# Tuning a minibinder against a rhodanese-like protein

The target is a bacterial rhodanese-like domain-containing protein.

Target sequence: MTTRKWYLPALASLVFGVLGCSERKVDNRDIEFIGLTQLRVLMDEARGNPDKLLLIDPRIASEFAAGHLPGAVNIRLPEVDRAAGRDPMIARHSHIVVYGNDPGSAVAQGMTKKLISRRYKNVRMFAGGIAEWRKAGFALEQSAPEPGG

Starting binder: SDLTEEEREERQRKLFEVLEENVKEEAAKGASPEEVALMEEAVKKEREDGVNVGEEGEEELGLSDEELIANKAEHLLRYEKYLARQELAARQ

Folding the sequences together gives this model.
Amino acid sequence: MTTRKWYLPALASLVFGVLGCSERKVDNRDIEFIGLTQLRVLMDEARGNPDKLLLIDPRIASEFAAGHLPGAVNIRLPEVDRAAGRDPMIARHSHIVVYGNDPGSAVAQGMTKKLISRRYKNVRMFAGGIAEWRKAGFALEQSAPEPGG
Amino acid sequence: SDLTEEEREERQRKLFEVLEENVKEEAAKGASPEEVALMEEAVKKEREDGVNVGEEGEEELGLSDEELIANKAEHLLRYEKYLARQELAARQ
């Protein structure tokens, strides 16, 4: 116990600083929405500035490959859950938008809340998702495998 | 996921029971008649179109079927309120 004097200050600092800042309590009331028109403006701005927007598609890989919003990145909830804190790659973006298949997507809702709880900034949900995007007549992007023909 | 048609129908029925009750609660809390009318219109359309109740990846959330239905209904309510308020603002 001869190291008690400096152990205690360091331990206390770690406990108060890290645990108090790592996650925030969130619920559905914390979700901010972004509409289709606003999202498309943001996506257009990001064409010249990739750090402007991270568009997250939290769906399973097969759904993502079959069709996703242009420029979306497939990031799954378990990947964010397993991280010890914020991922610098995600955090560098000025805006983060999550979407799913349709307004009932619990997967997109869960990802949105997780990102807010991890204190990422400017997180919004495009709740209309794939369904609204298609209904508006916009094309989806596909993750094409190497063409065999 | 691997829901039977009967299981999907039961989940849909439960979802809309909860959602319709949530809209009644909004009216009781003093939501404007115009806002409530738009929310009711949205619920009717969602019932006609169907809402995905067996989304792949839902098991990763660690929710029971009951919790999942309640969570979807609460989220849909908040989204419908958002849309109703956008519509009302646009009418001004």

Every structure here is predicted, and every change in binding is a computational model's assessment of those structures rather than a measurement.

## 1. Lysine in place of Arg78

With lysine in place of Arg78, in the binder's third helix, predicted affinity is about the same as for the starting design, which serves as the reference. The arginine lies against the target's Asn28, Arg29 and Phe33. Lysine keeps those neighbours and adds Ile31, hydrogen bonding to its backbone. Either long, positive side chain seems to suit this spot, and the mutation is not kept.

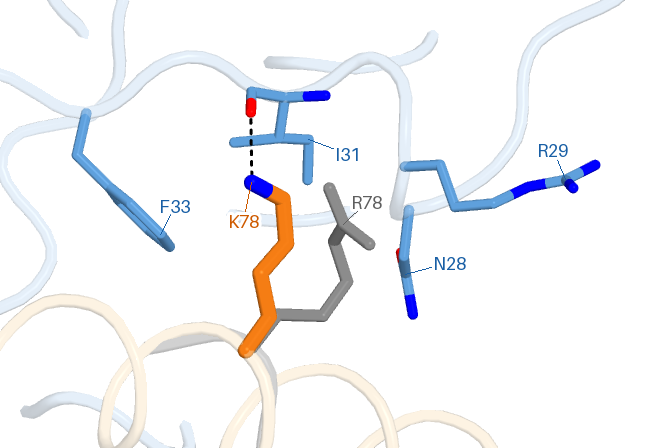
Lysine (orange) in place of the binder's Arg78 (gray), with target residues Asn28, Arg29, Ile31 and Phe33 in blue. Each close-up shows one of several predicted models, with close polar atoms joined by dashes; the text goes by what most predictions agree on, which may be fewer bonds.

## 2. Tryptophan in place of Leu61

Tryptophan in place of Leu61, in a binder loop, is predicted to impair binding severely. Both side chains touch the target's Ala106, but in the mutant the binder's neighbouring Glu60 loses its salt bridge to target Arg76 and its contact with target Pro78. The bulky ring may force the loop to rearrange, at a cost that new contacts elsewhere do not cover. Leucine stays.

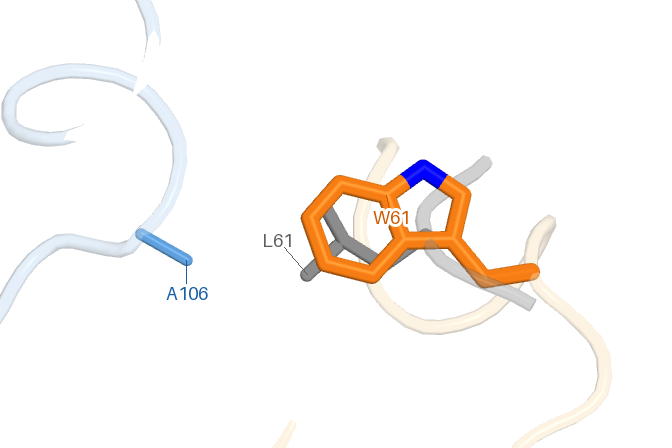
Tryptophan in place of Leu61 near target Ala106, with the old binder overlaid on the new pose.

## 3. Arginine in place of Glu55

The modelled interaction gets much weaker with arginine in place of the binder's loop residue Glu55. The glutamate rests against the target's Ser105 and Val107, and hydrogen bonds to Ser105 and the backbone of Ala106 and Val107. Arginine finds no lasting partner. A carboxylate is well suited to accepting hydrogen bonds from hydroxyl and backbone NH groups, whereas arginine's side chain is a donor, which probably explains the loss. The reference keeps its glutamate.

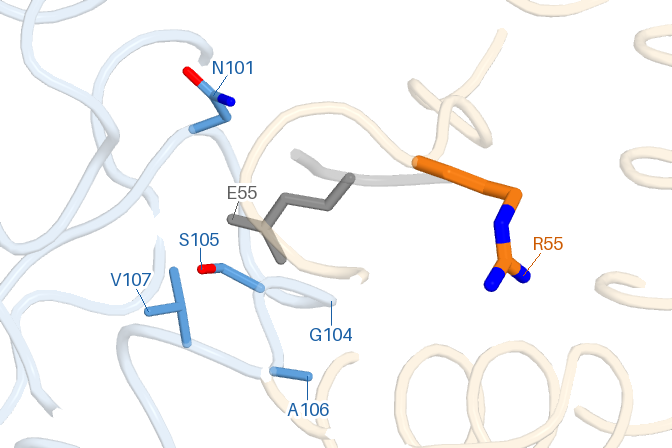
Arginine in place of Glu55, with target residues including Ser105, Ala106 and Val107.

## 4. Glutamine in place of Glu74

Glutamine in place of Glu74, in the binder's third helix, is predicted to be harmless but no real help. Both residues touch the target's Asn28 and hydrogen bond to it. Asparagine is neutral, so this pairing apparently has no need of a charge. The reference is unchanged.

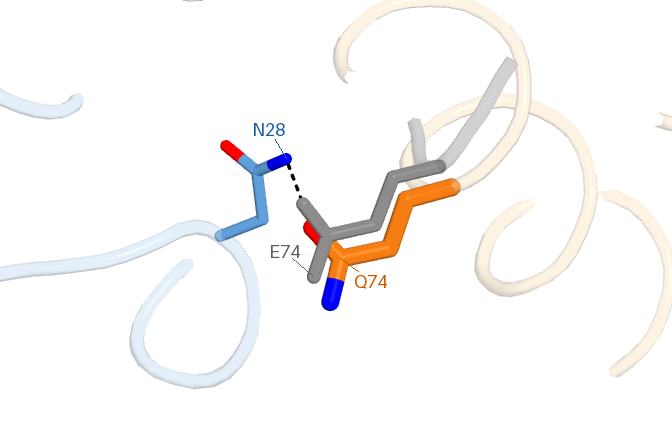
Glutamine in place of Glu74, beside target Asn28.

## 5. Glutamine in place of Glu60

Predicted affinity hardly moves with glutamine in place of the binder's loop residue Glu60. The salt bridge to target Arg76 disappears, while the contact with target Pro78 remains. This suggests that the bridge contributes little, as often happens when water competes for both charges. The mutation is not carried forward.

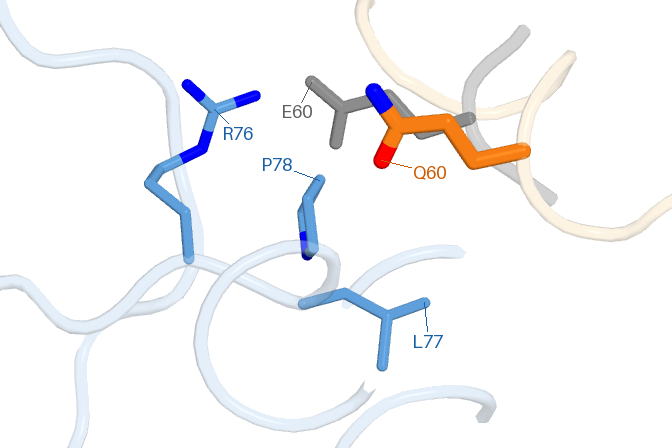
Glutamine in place of Glu60, with target Arg76, Leu77 and Pro78.

## 6. Aspartate in place of Glu55

A binder with aspartate in place of Glu55 is far less likely to bind, by the model. Aspartate loses the hydrogen bonds to the target's Ser105, Ala106 and Val107, and only grazes its Glu63 and Asn101. The binder's Glu56 picks up a bond to target Ser105 without rescuing the design. Aspartate has the same charge as glutamate but is one carbon shorter, so reach appears to be critical. Glu55 stays.

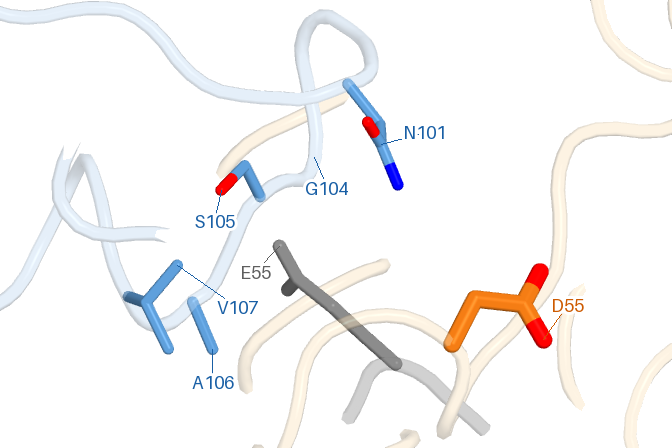
Aspartate in place of Glu55, with target Asn101 and the stretch from Gly104 to Val107.

## 7. Phenylalanine in place of Glu55

Phenylalanine in place of the binder's Glu55 is predicted to be very harmful, and is discarded. The ring cannot make glutamate's hydrogen bonds, and it settles nowhere on the target. Together with the arginine and aspartate mutants, this points to a site that needs a hydrogen bond acceptor at a particular distance from the binder's backbone.

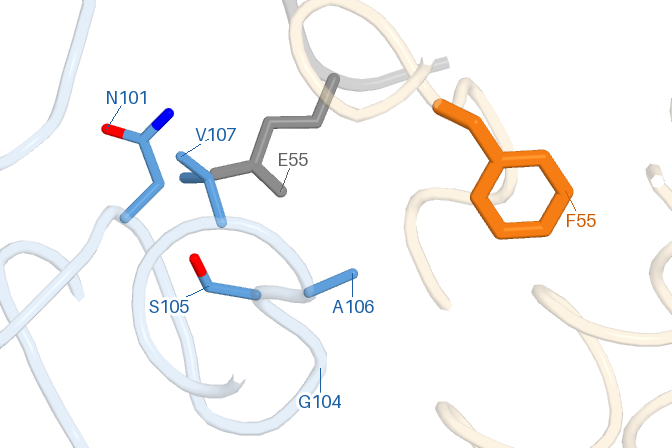
Phenylalanine in place of Glu55, with target residues including Ser105, Ala106 and Val107.

## 8. Leucine in place of Glu60

With leucine in place of the binder's Glu60, the modelled interaction is about as strong as before. Like glutamine, leucine gives up the salt bridge to target Arg76 and still leans on target Pro78. The position seems to accept both polar and greasy neutral side chains of about this size. The reference stands.

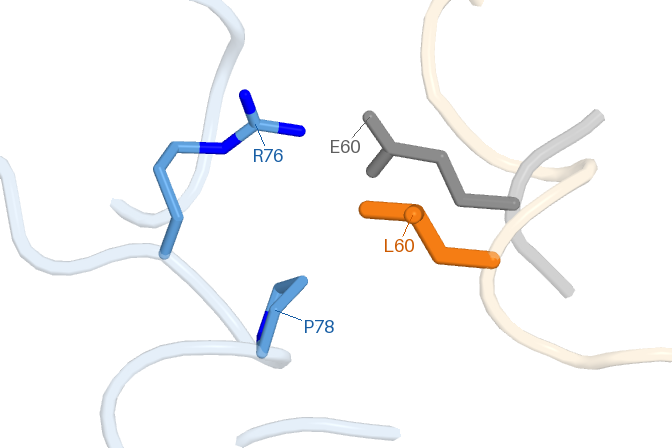
Leucine in place of Glu60, with target Arg76 and Pro78.

## 9. Threonine in place of Leu61

Threonine in place of the binder's Leu61 leaves predicted affinity essentially level, so leucine is retained. Though smaller and more polar, threonine still reaches the target's Ala106. Alanine offers only a methyl group, and a modest side chain is probably enough to meet it.

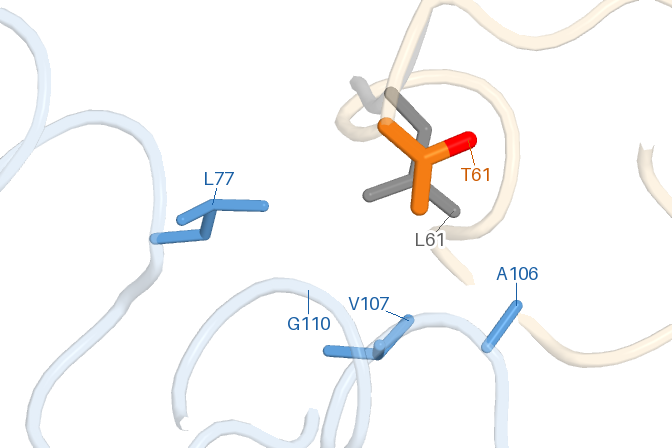
Threonine in place of Leu61, with target Leu77, Ala106, Val107 and Gly110.

## 10. Tyrosine in place of Leu61

Predicted affinity is lower with tyrosine in place of the binder's Leu61. The contact with target Ala106 is lost, and the binder's Glu55 no longer hydrogen bonds to the target's Ser105 or the backbone of Ala106. As with tryptophan, a large ring here seems to disturb other residues in the loop. The mutant is set aside.

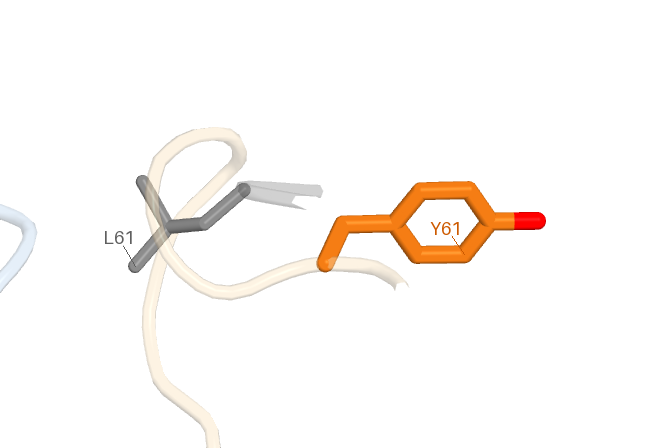
Tyrosine in place of Leu61, with the old binder superimposed on the new pose.

## 11. Leucine in place of Val18

Leucine in place of Val18, in the binder's first helix, is predicted to improve binding, and this mutant becomes the reference. Neither residue makes a persistent contact with the target, so the contacts do not explain the gain. Leucine favors helices more than valine does and might steady the binder's own fold, but that is conjecture.

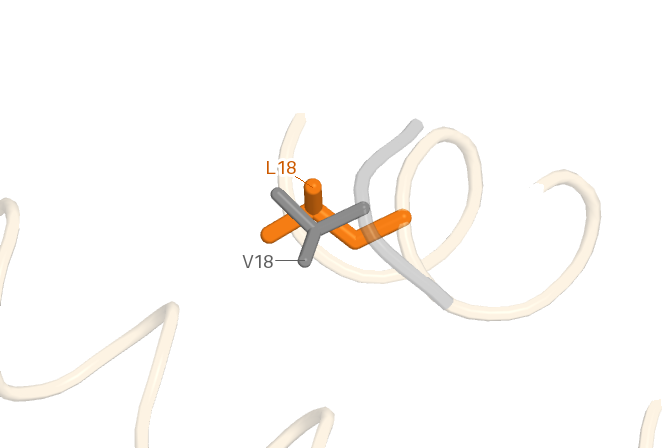
Leucine in place of the binder's Val18.

## 12. Arginine in place of Glu60

Against the new reference, arginine in place of the binder's Glu60 makes the modelled interaction far weaker. The position loses touch with both Arg76 and Pro78 of the target, the binder shifts, and its Glu55 lets go of target Ser105. Since neutral replacements are tolerated, the missing salt bridge is an unlikely cause. More plausibly, the new positive charge is repelled by target Arg76. The mutation is dropped.

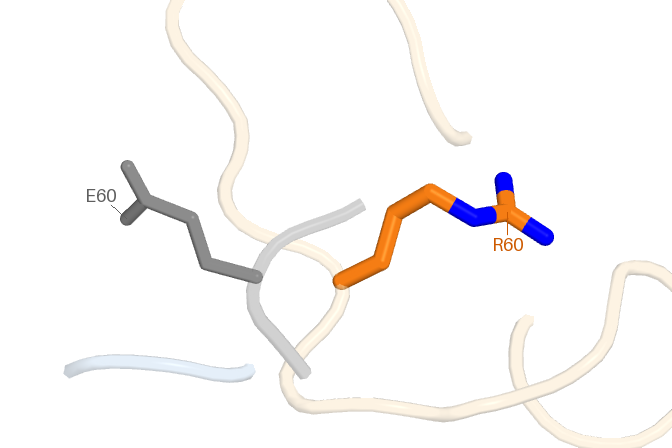
Arginine in place of Glu60, with the old binder overlaid on the new pose.

## 13. Isoleucine in place of His75

Predicted affinity is higher with isoleucine in place of His75, in the binder's third helix. Histidine sits against the target's Phe33, Gln109 and Met125, and hydrogen bonds to Gln109. Isoleucine gives up that bond but keeps those neighbours, and also meets the target's Asn28, Ile31 and Gly104.

A branched hydrocarbon probably suits the greasy patch of Ile31, Phe33 and Met125 better than a polar ring does. The binder's Lys72 also gains a salt bridge to target Asp102 and a hydrogen bond to the backbone of target Pro103, which may contribute. Ile75 joins Leu18 in the reference.

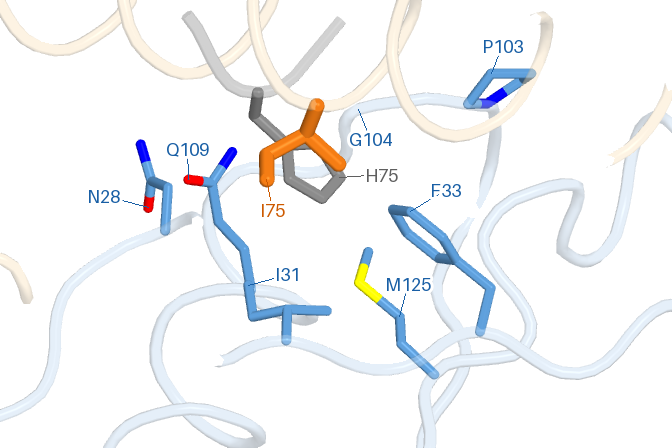
Isoleucine in place of His75, with target residues including Ile31, Phe33, Gln109 and Met125.

## 14. Serine in place of Asn52

Serine in place of the binder's loop residue Asn52 is predicted to be neutral. Asparagine only brushes the target's Asp102, whereas serine's backbone hydrogen bonds to it. Meanwhile, the binder's Lys72 loses its salt bridge to that same aspartate and its contacts with target Pro103 and Gly104. Gains and losses may cancel, and the mutation is not adopted.

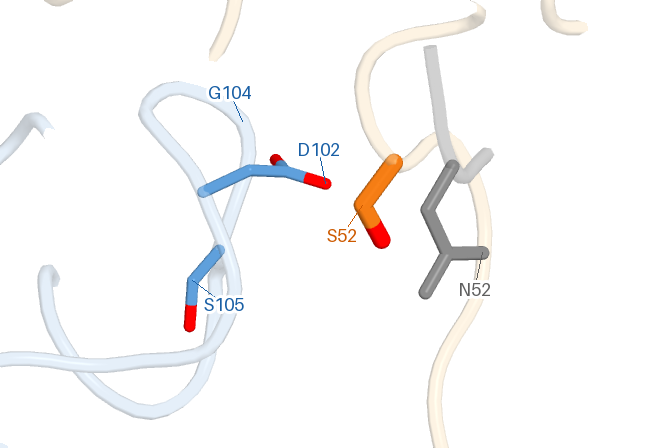
Serine in place of Asn52, with target Asp102, Gly104 and Ser105.

## 15. Arginine in place of Glu58

Arginine in place of Glu58, also in the binder's loop, is predicted to impair binding greatly. Glutamate makes only a glancing contact with target Val107, and arginine holds none. The damage looks indirect: the binder's Glu55 loses its hydrogen bonds to target Ser105 and Ala106, and its Glu56 ends up near the like charge of target Glu63. Even a peripheral residue may help position a loop. Glu58 stays.

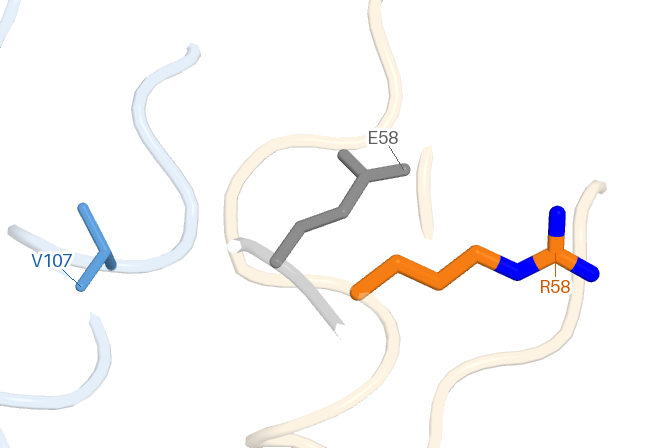
Arginine in place of Glu58, with target Val107.

## 16. Phenylalanine in place of Ile75

With phenylalanine in place of its Ile75, the binder is less likely to bind, by the model. The ring keeps most of isoleucine's neighbours, trading the target's Gly104 for Pro103 and Ala127. However, the binder's Lys72 loses its bonds to target Asp102 and Pro103. Those bonds are also absent with histidine, so a ring may seat the helix less well than a compact, branched side chain. Isoleucine is kept.

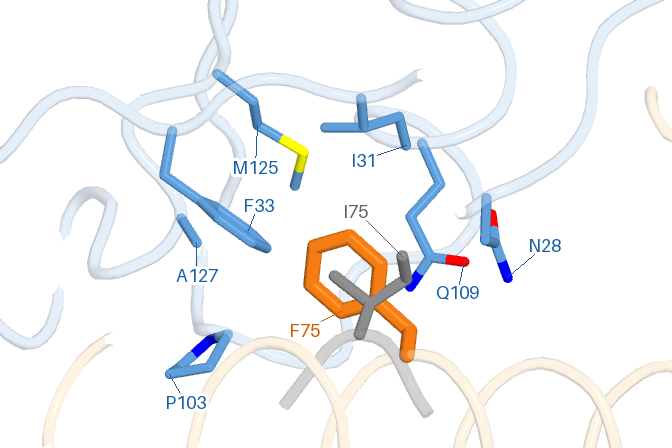
Phenylalanine in place of Ile75, with target residues including Ile31, Phe33, Pro103 and Met125.

## What this target wants from a binder

The best design carries leucine in place of Val18 and isoleucine in place of His75, and its predicted affinity is far higher than that of the starting binder.

Final binder: SDLTEEEREERQRKLFELLEENVKEEAAKGASPEEVALMEEAVKKEREDGVNVGEEGEEELGLSDEELIANKAEILLRYEKYLARQELAARQ

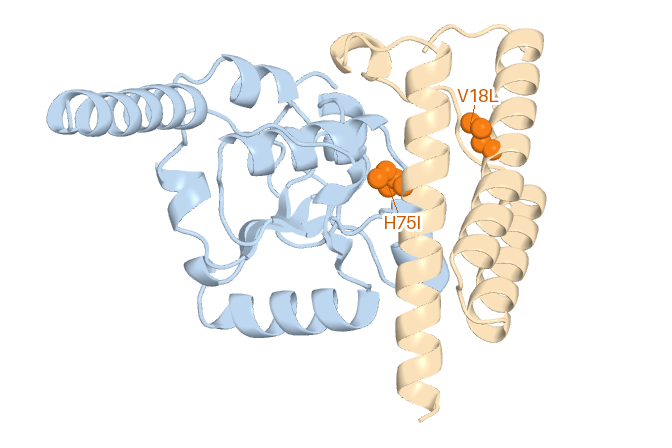
The final complex, with the target in pale blue, the binder in pale orange and the mutated side chains as orange spheres.

The predictions favor an interface shared between a helix and a loop. On the binder's third helix, position 75 does best with a compact hydrophobic side chain facing the target's Ile31, Phe33 and Met125, with isoleucine preferred to either ring tried. Position 78 accepts arginine or lysine, and position 74 glutamate or glutamine. The binder's Tyr79 and Tyr82 also lie against target Phe33, and its Lys72 pairs with target Asp102, though no mutant tests these directly. Away from the interface, leucine is preferred to valine at binder position 18.

In the binder's loop, the predictions strongly favor glutamate at position 55, where it hydrogen bonds to the target's Ser105 and the backbone of Ala106 and Val107. Even aspartate is no substitute. Position 60 tolerates glutamate, glutamine or leucine against target Pro78, and position 61 suits a modest side chain such as leucine or threonine. The changes to avoid, by the model, are replacing Glu55, putting arginine at 58 or 60, and putting a large aromatic ring at 61.